# Substitutions in a nanobody directed at the laf1 SWIRM domain

Target, the SWIRM domain of laf1 from Schizosaccharomyces pombe: LRSEWKGPPLDLSNDENRHLLHPAELQLAATLRLPCLVYLDNKRRIFAEWHNRRTQGLSFRKTDAQRASRVDVNKASRLWKAFHDEGFFDD

Starting nanobody (VHH): EVQLVESGGGLVQPGRSLTLSCAASGFISSINSMGWYRQAPGKQRELVAAIIRRLAIYADSVKGRFTISRDNAKNSIYLQMNSLRPEDTALYYCAATAKGKKLSAYWGQGTQVTVSS

The predicted pose of the binder on its target:
């Protein structure tokens, strides 16, 4: 479990790719200290794994998202939860 | 039920382009995502590209060369395949996932793409 005192969100105001993220995504990326391109890459990886598993009739779990990601397990879990709570993976 | 019909496959030379189309019909309001898969002889079917809501995703092997798009008025998705290589040779399938708790997908019959000199 990571300590919440480890410092502020990443400042993404000058990130070249910030326009590619919805404002809510920009907040998430900043909180997780992910540059916009890293956020987008891992978003695509997680959704690719979800789509592949869904089309094979397999469930998609948090651990599947962690394995598909190139960020640490805690960040991958936070990404998974954000997308899950928006209903992207339901059913 | 949802039916998916692919078209646009064929024989092309390396370096050339091809556009695949997939038209959906039936209870299309239930579709959550659509995408393209391919299967070469002796290999497992693999994801090529998909559109999930408005997010386009691609396999690493096709990034920068293939583009997926959707035309909601025609209930269709397309795969623009540029700079084709012999390793892109495969039977290409359209797939769609449905909303709800069902862990299944709808598949087309496939369209053959052959990239050869």
């Amino acid at each position: 479990l990571r300590s919440e005192w480890k410092g502020p969100p990443l400042d993404l105001s000058n990130d070249e790719n910030r326009h590619l993220l919805h404002p809510a995504e920009l907040q998430l990326a900043a909180t997780l200290r992910l540059p916009c391109l890293v956020y987008l890459d891992n978003k695509r990886r997680i959704f690719a794994e979800w789509h592949n598993r869904r089309t094979q009739g397999l469930s998609f779990r948090k651990t599947d998202a962690q394995r598909a990601s190139r960020v640490d397990v805690n960040k991958a879990s936070r990404l998974w939860k954000a997308f899950h709570d928006e209903g992207f993976f339901d059913d | 039920e949802v039916q998916l019909v692919e078209s646009g496959g064929g024989l092309v030379q390396p370096g050339r382009s091809l556009t695949l189309s997939c038209a959906a019909s039936g209870f299309i309001s239930s579709i959550n995502s659509m995408g393209w898969y391919r299967q070469a002889p002796g290999k497992q079917r693999e994801l090529v590209a998909a559109i999930i809501r408005r997010l386009a995703i691609y396999a690493d092997s096709v990034k920068g060369r293939f583009t997926i798009s959707r035309d909601n008025a025609k209930n269709s998705i397309y795969l623009q395949m540029n700079s084709l290589r012999p390793e892109d040779t495969a039977l290409y399938y359209c797939a769609a996932t449905a909303k709800g708790k069902k862990l299944s997908a709808y598949w087309g019959q496939g369209t053959q793409v052959t990239v050869s000199s």

The site is a mostly helical surface. Target F47, A48, W50 and H51 form its largely aromatic middle, with D41, K43, R44 and R45 at one end, R54 and T55 at the other, and a loop carrying F88, D90 and D91 alongside. The starting binder meets it with all three CDRs and several framework residues. Numbering is sequential along each chain and follows no antibody scheme. All structures and binding effects described here are computed, and none is measured.

Each candidate is compared with its parent, the best design up to that point.

## G to D at position 35

This CDR1 substitution is predicted to be deleterious, and the parent stays. Binder G35 only grazes target H51, and with aspartate there the complex cannot be modelled with confidence. A side chain probably has little room at this spot, and burying a charge would add to the cost.

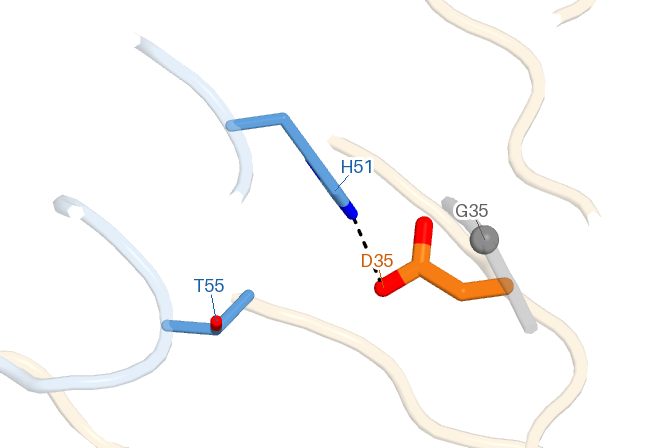
G to D at position 35 with target H51 and T55; in close-ups the old side chain is gray, the new one orange and target residues blue. In every panel, a dashed line is a polar contact in that particular model; some don't hold up in repeat predictions, and the text doesn't count them.

## K to G at position 101

The candidate is predicted to bind more tightly and becomes the parent. In CDR3, K101 makes only marginal contact with target D91, whereas G101 forms a backbone-to-backbone hydrogen bond with target D90. Binder T97 also gains packing against target H51, and binder L103 against target S59. The flexibility of glycine may help the loop settle onto the surface.

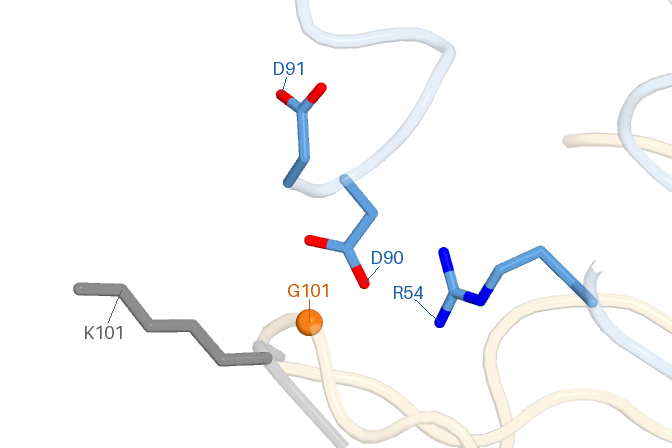
K to G at position 101 with target R54, D90 and D91.

## I to F at position 52, I to M at position 57 and L to Y at position 103

Together these substitutions are predicted to be beneficial, and all are carried forward. Binder F52 keeps the isoleucine's contacts with target F47 and W50 and exchanges H51 for F88, placing its ring among aromatic neighbours. Binder M57 covers target R44, F47 and A48 as before. Binder Y103 lies against target R54 and G57, where leucine meets G57, L58 and S59.

Elsewhere, binder L47 gains packing with target H51 and N52, and binder K63 a salt bridge with target D41. Hydrogen bonds from binder Y37 to target H51 and from binder R53 to target G87 are lost. Improved packing may outweigh those losses, but no single substitution can be credited.

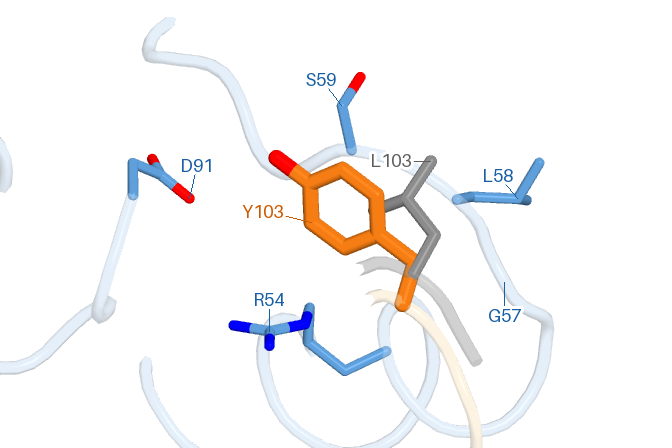
L to Y at position 103 with target R54, G57, L58, S59 and D91.

## N to L at position 32 and K to Y at position 102

Tighter binding is predicted, making this candidate the new parent. Binder N32 in CDR1 only brushes target W50 and D90, while leucine packs against both. In CDR3, a glancing contact between K102 and target R54 gives way to Y102 resting on target S59. Both positions gain firmer contact, and either could account for the improvement.

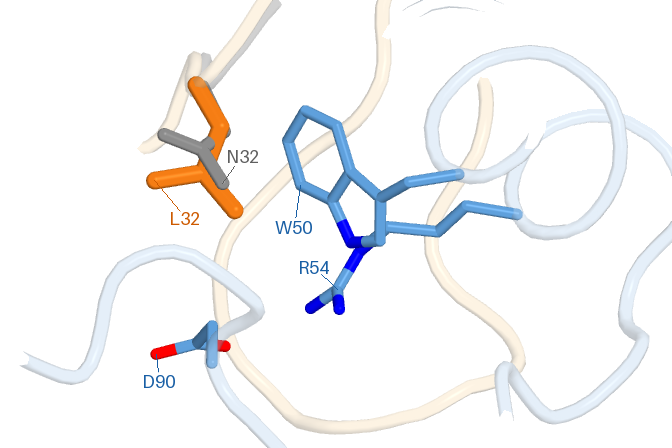
N to L at position 32 with target W50, R54 and D90.

## S to M at position 33 and M to T at position 34

This pair is predicted to be strongly deleterious and is dropped. In the parent, binder S33 sits against target W50 and hydrogen-bonds to H51, which binder M34 scarcely reaches. The candidate has no reliable bound model. Methionine is much larger than serine and lacks its hydroxyl, so it plausibly disrupts this close fit, although threonine at position 34 could also disturb CDR1.

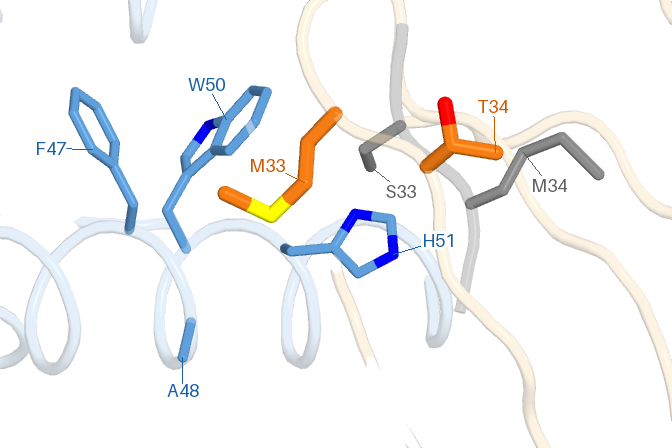
S to M at position 33 and M to T at position 34 with target F47, A48, W50 and H51.

## T to V at position 97 and G to T at position 101

The candidate is predicted to bind much more weakly, so the parent is retained. Binder V97 adds target W50 and H51 to the R54 contact that threonine makes. Binder G101, whose backbone hydrogen-bonds to target R54 in this parent, becomes a threonine that hardly touches it. Binder Y37 trades its hydrogen bond to target N52 for bonding to H51, and binder L47 loses contact with that histidine. The added packing seems not to repay the loss of the backbone bond, the glycine's flexibility or the hydroxyl at position 97.

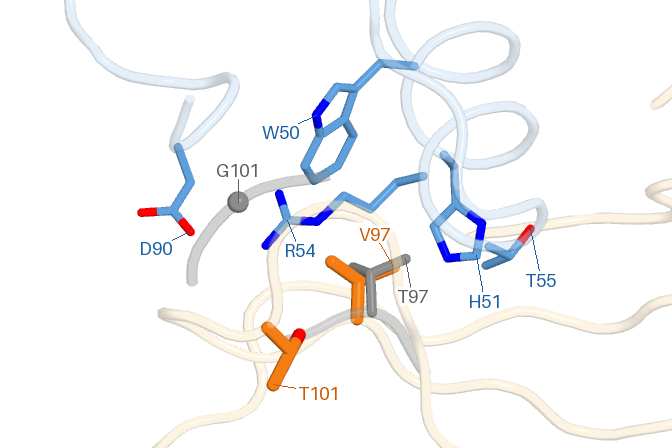
T to V at position 97 and G to T at position 101 with target W50, H51, R54, T55 and D90.

## R to E at position 54 and A to V at position 98

The combination is predicted to be beneficial and is adopted. Binder position 54 has no persistent target contact as either arginine or glutamate, and binder position 98 keeps its backbone hydrogen bond to target R54. That target arginine gains packing from binder L32 and loses its bond to binder G101. These contacts do not clearly explain the gain.

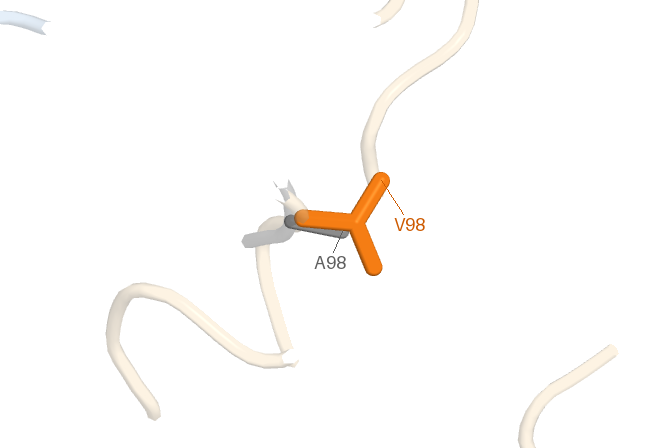
A to V at position 98, with no target residue near enough to be drawn.

## V to L at position 98 and G to E at position 100

Weaker binding is predicted, and neither substitution is kept. Binder L98 preserves the backbone hydrogen bond to target R54. The backbone of binder G100 bonds to target D90, but E100 finds no lasting partner. Packing is also lost between binder L32 and target D90, and between binder S33 and target W50. The loop may need glycine to reach D90, though the leucine could contribute to the loss.

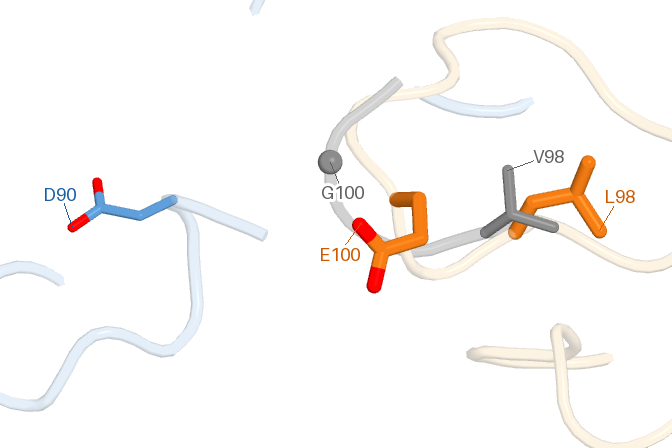
V to L at position 98 and G to E at position 100 with target D90.

## L to H at position 32 and L to G at position 55

These substitutions are predicted to be strongly deleterious and are discarded. In the parent, binder L32 packs against target W50, R54 and D90, and binder L55 against target K43, R44 and F47. No dependable placement emerges for the candidate. Histidine is more polar than leucine and glycine has no side chain, so nonpolar contact is probably weakened in both places.

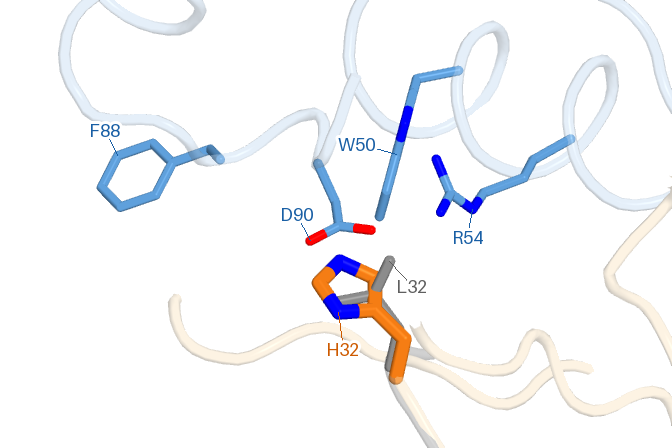
L to H at position 32, laid onto the parent's pose, with target W50, R54, F88 and D90.

## G to L at position 35

This candidate is predicted to bind far more weakly, leaving the parent in place. Replacing the binder glycine beside target H51 again yields no confident complex. Since a nonpolar side chain is disfavored as well as an acidic one, lack of space is a likelier cause than charge alone.

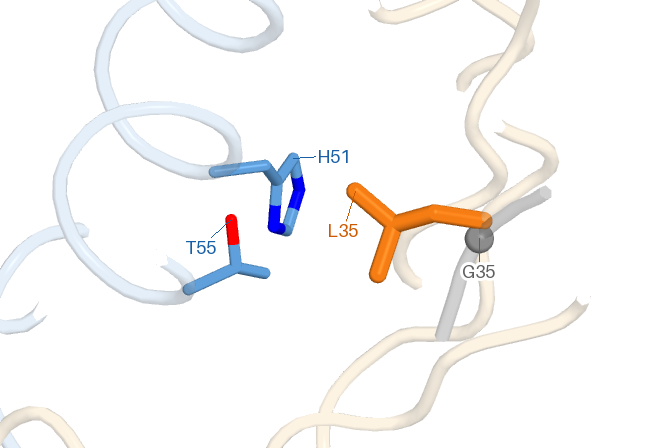
G to L at position 35 with target H51 and T55.

## G to N at position 35 and G to D at position 100

The predicted effect is strongly deleterious, and the pair is set aside. Binder G35 lies at the edge of target H51 and binder G100 bonds to target D90, but the candidate's binding mode is uncertain. Asparagine may crowd position 35, while aspartate at position 100 would restrict the backbone and bring a negative charge toward an acidic loop.

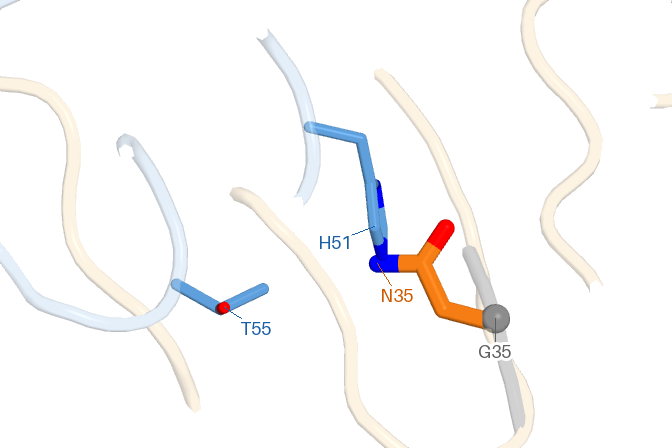
G to N at position 35, laid onto the parent's pose, with target H51 and T55.

## F to V at position 52, R to K at position 53 and G to N at position 101

The candidate is predicted to bind more weakly and is not carried forward. Binder V52 still meets target F47 and W50, but touches H51 in place of F88. Binder K53 retains the arginine's packing against target F88, and binder N101 loses the glycine's faint contact with target R54.

Binder L32 also parts from target R54, binder L47 from target A48, and binder D60 from its salt bridge with target R45. Valine may fill the aromatic patch less well than phenylalanine, although its effect is not isolated.

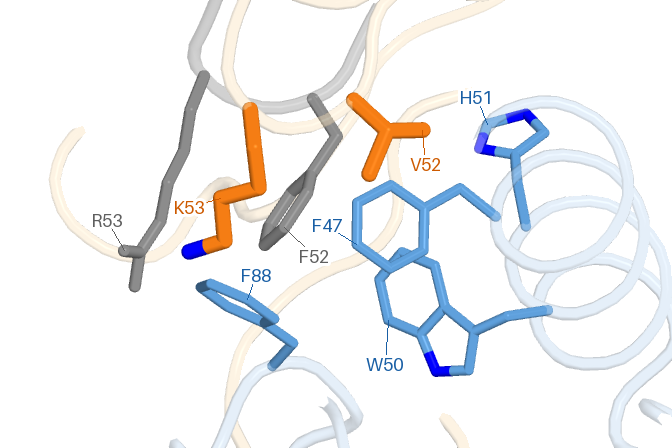
F to V at position 52 and R to K at position 53 with target F47, W50, H51 and F88.

## L to F at position 32, M to Q at position 34 and A to S at position 50

Much weaker binding is predicted, and the parent stands. There, binder L32 fits against target W50, R54 and D90, while target H51 is contacted closely by binder A50 and only lightly by binder M34. The candidate cannot be placed reliably. A bulkier ring at position 32, a polar residue at the usually inward-facing position 34, or an added hydroxyl at position 50 could each be responsible.

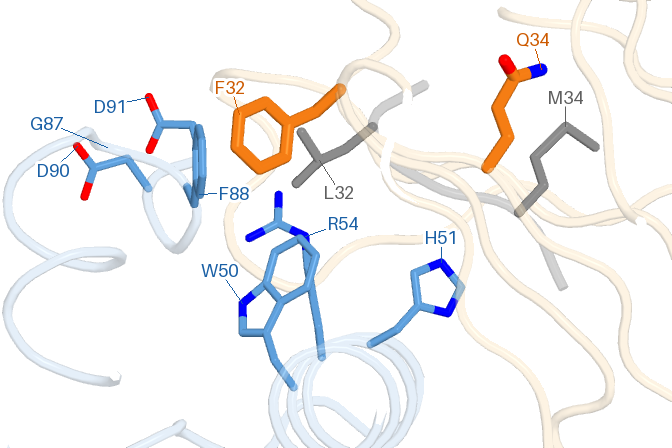
L to F at position 32 and M to Q at position 34 with target W50, H51, R54, G87, F88, D90 and D91.

## A to T at position 50 and G to N at position 100

This pair is predicted to be strongly deleterious and is not retained. It alters both the binder alanine that packs against target H51 and the binder glycine that bonds to target D90, and no trustworthy complex results. Serine and threonine at position 50 both accompany large losses, which suggests tight space, though neither is tested alone.

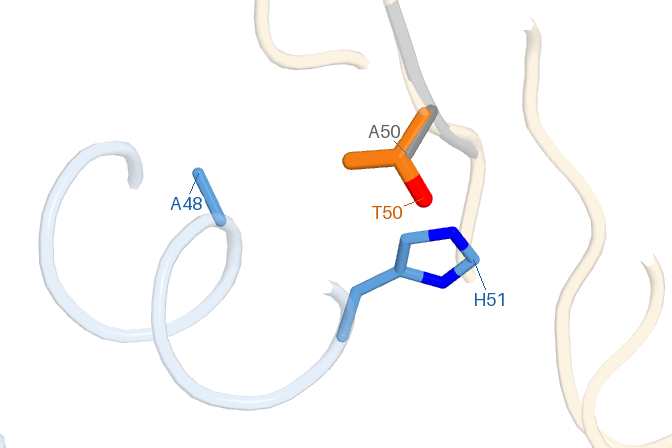
A to T at position 50, laid onto the parent's pose, with target A48 and H51.

## S to P at position 33

With proline, the nanobody is predicted to bind far more weakly, and serine is kept. Binder S33 touches target W50 and hydrogen-bonds to H51, whereas the candidate has no well-defined bound arrangement. Proline removes the hydroxyl, as methionine does at this position, and may also distort the CDR1 backbone.

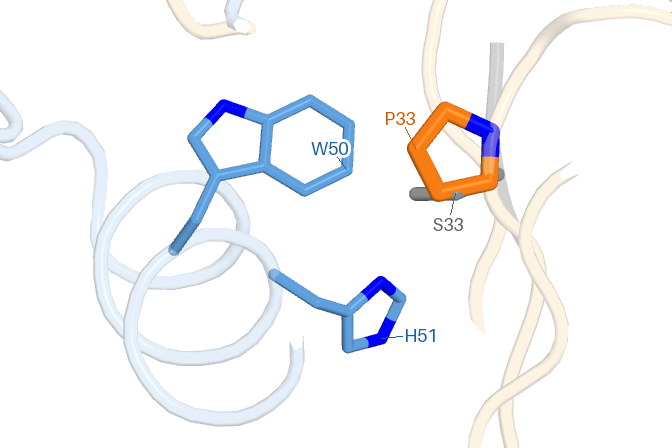
S to P at position 33, laid onto the parent's pose, with target W50 and H51.

## V to D at position 98

The substitution is predicted to be deleterious, so valine remains. Both binder residues make the same backbone hydrogen bond to target R54, and the contacts leave the difference unexplained. Aspartate may support the shape of CDR3 less well.

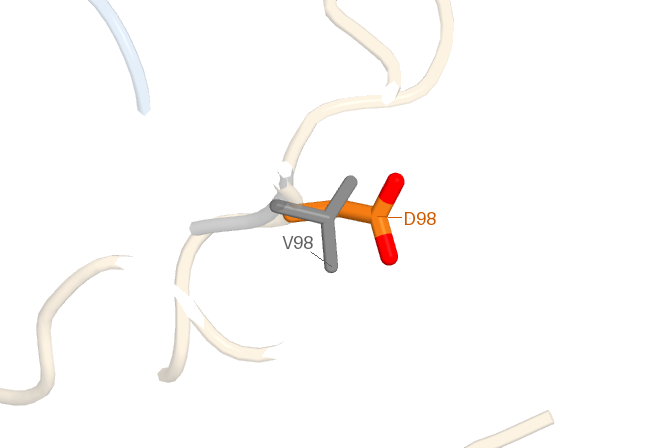
V to D at position 98, with no target residue near enough to be drawn.

## T to V at position 97, V to A at position 98 and G to L at position 100

This candidate is predicted to bind more weakly and is dropped. Binder V97 again extends from target R54 to W50 and H51, but binder A98 and L100 lose the backbone bonds to target R54 and D90, respectively. Binder L32 also loses its packing against those two residues. New hydrogen bonds run from binder K99 to the backbone of target D90 and D91, and from binder Y103 to that of D90. CDR3 appears to rearrange without recovering what it gives up.

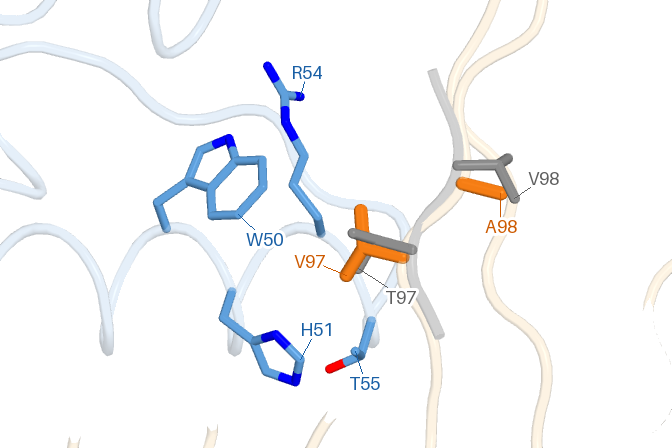
T to V at position 97 and V to A at position 98 with target W50, H51, R54 and T55.

## L to E at position 55 and G to K at position 100

The pair is predicted to be strongly deleterious, and the parent is unchanged. Binder E55 keeps packing against target K43 and F47, loses it against R44, and forms salt bridges with K43 and R44. Binder K100 loses the glycine's bond to target D90 and makes no stable contact.

Binder L32 leaves target R54 and D90, and binder S33 shifts its packing from target W50 to H51. Binder F52 gains contact with target F89, and binder R53 bonds to the backbone of target G87. Exposed salt bridges often yield little net energy, and here they may fail to offset the loss of leucine and glycine.

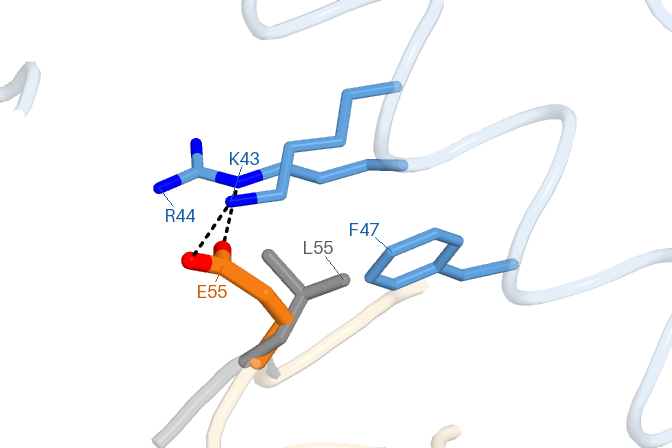
L to E at position 55 with target K43, R44 and F47.

## The final design

The best design overall is the candidate that introduces R to E at position 54 and A to V at position 98. It inherits binder L32, F52, M57, G101, Y102 and Y103 from earlier parents. It is predicted to bind far more tightly than the starting nanobody, and its interface is modelled with confidence.

Final sequence: EVQLVESGGGLVQPGRSLTLSCAASGFISSILSMGWYRQAPGKQRELVAAIFRELAMYADSVKGRFTISRDNAKNSIYLQMNSLRPEDTALYYCAATVKGGYYSAYWGQGTQVTVSS

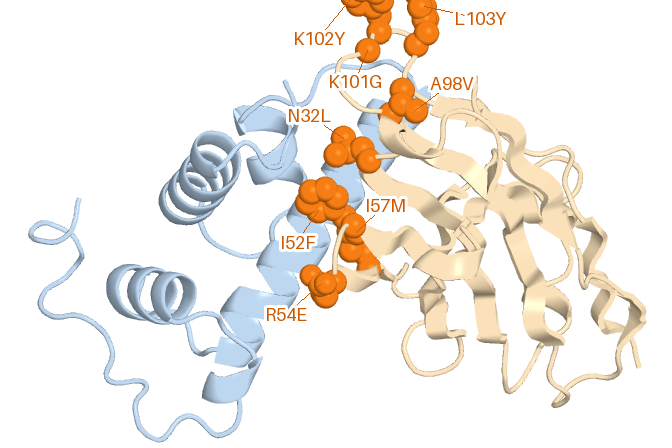
The whole final complex, with the target pale blue, the binder pale orange and side chains that differ from the start as orange spheres.

## What this target wants from a binder

The predictions favor small residues around target H51: binder S33 with its hydrogen bond, G35 and A50. Every candidate that changes one of them loses its confident binding mode. Around this centre they favor larger nonpolar side chains, with binder L32 against target W50, binder F52 among target F47, W50 and F88, and binder L55 and M57 over target R44 and F47.

The framework also contributes in the model, although no substitution tests it. Binder Y37, L47 and W107 cover the target helix from A48 to T55. Binder D60 forms salt bridges with target R45 and R70, and binder K63 pairs with target D41 despite lying near the like charge of R45.

In CDR3, the predictions favor threonine at position 97 and valine at position 98, which engage target R54 through packing and a backbone bond, respectively. They also favor glycine at position 100, whose backbone bonds to target D90, and at position 101. Binder E54, Y102 and Y103 have no steady contact in the final model, so their individual value is uncertain.

The predictions argue against adding bulk beside target H51, removing the hydroxyl of binder S33 or placing aspartate at position 98. Replacing either of these CDR3 glycines is also disfavored, though only tested alongside other substitutions. Extra packing or new salt bridges bring no predicted gain in the candidates that give up the loop's backbone hydrogen bonds.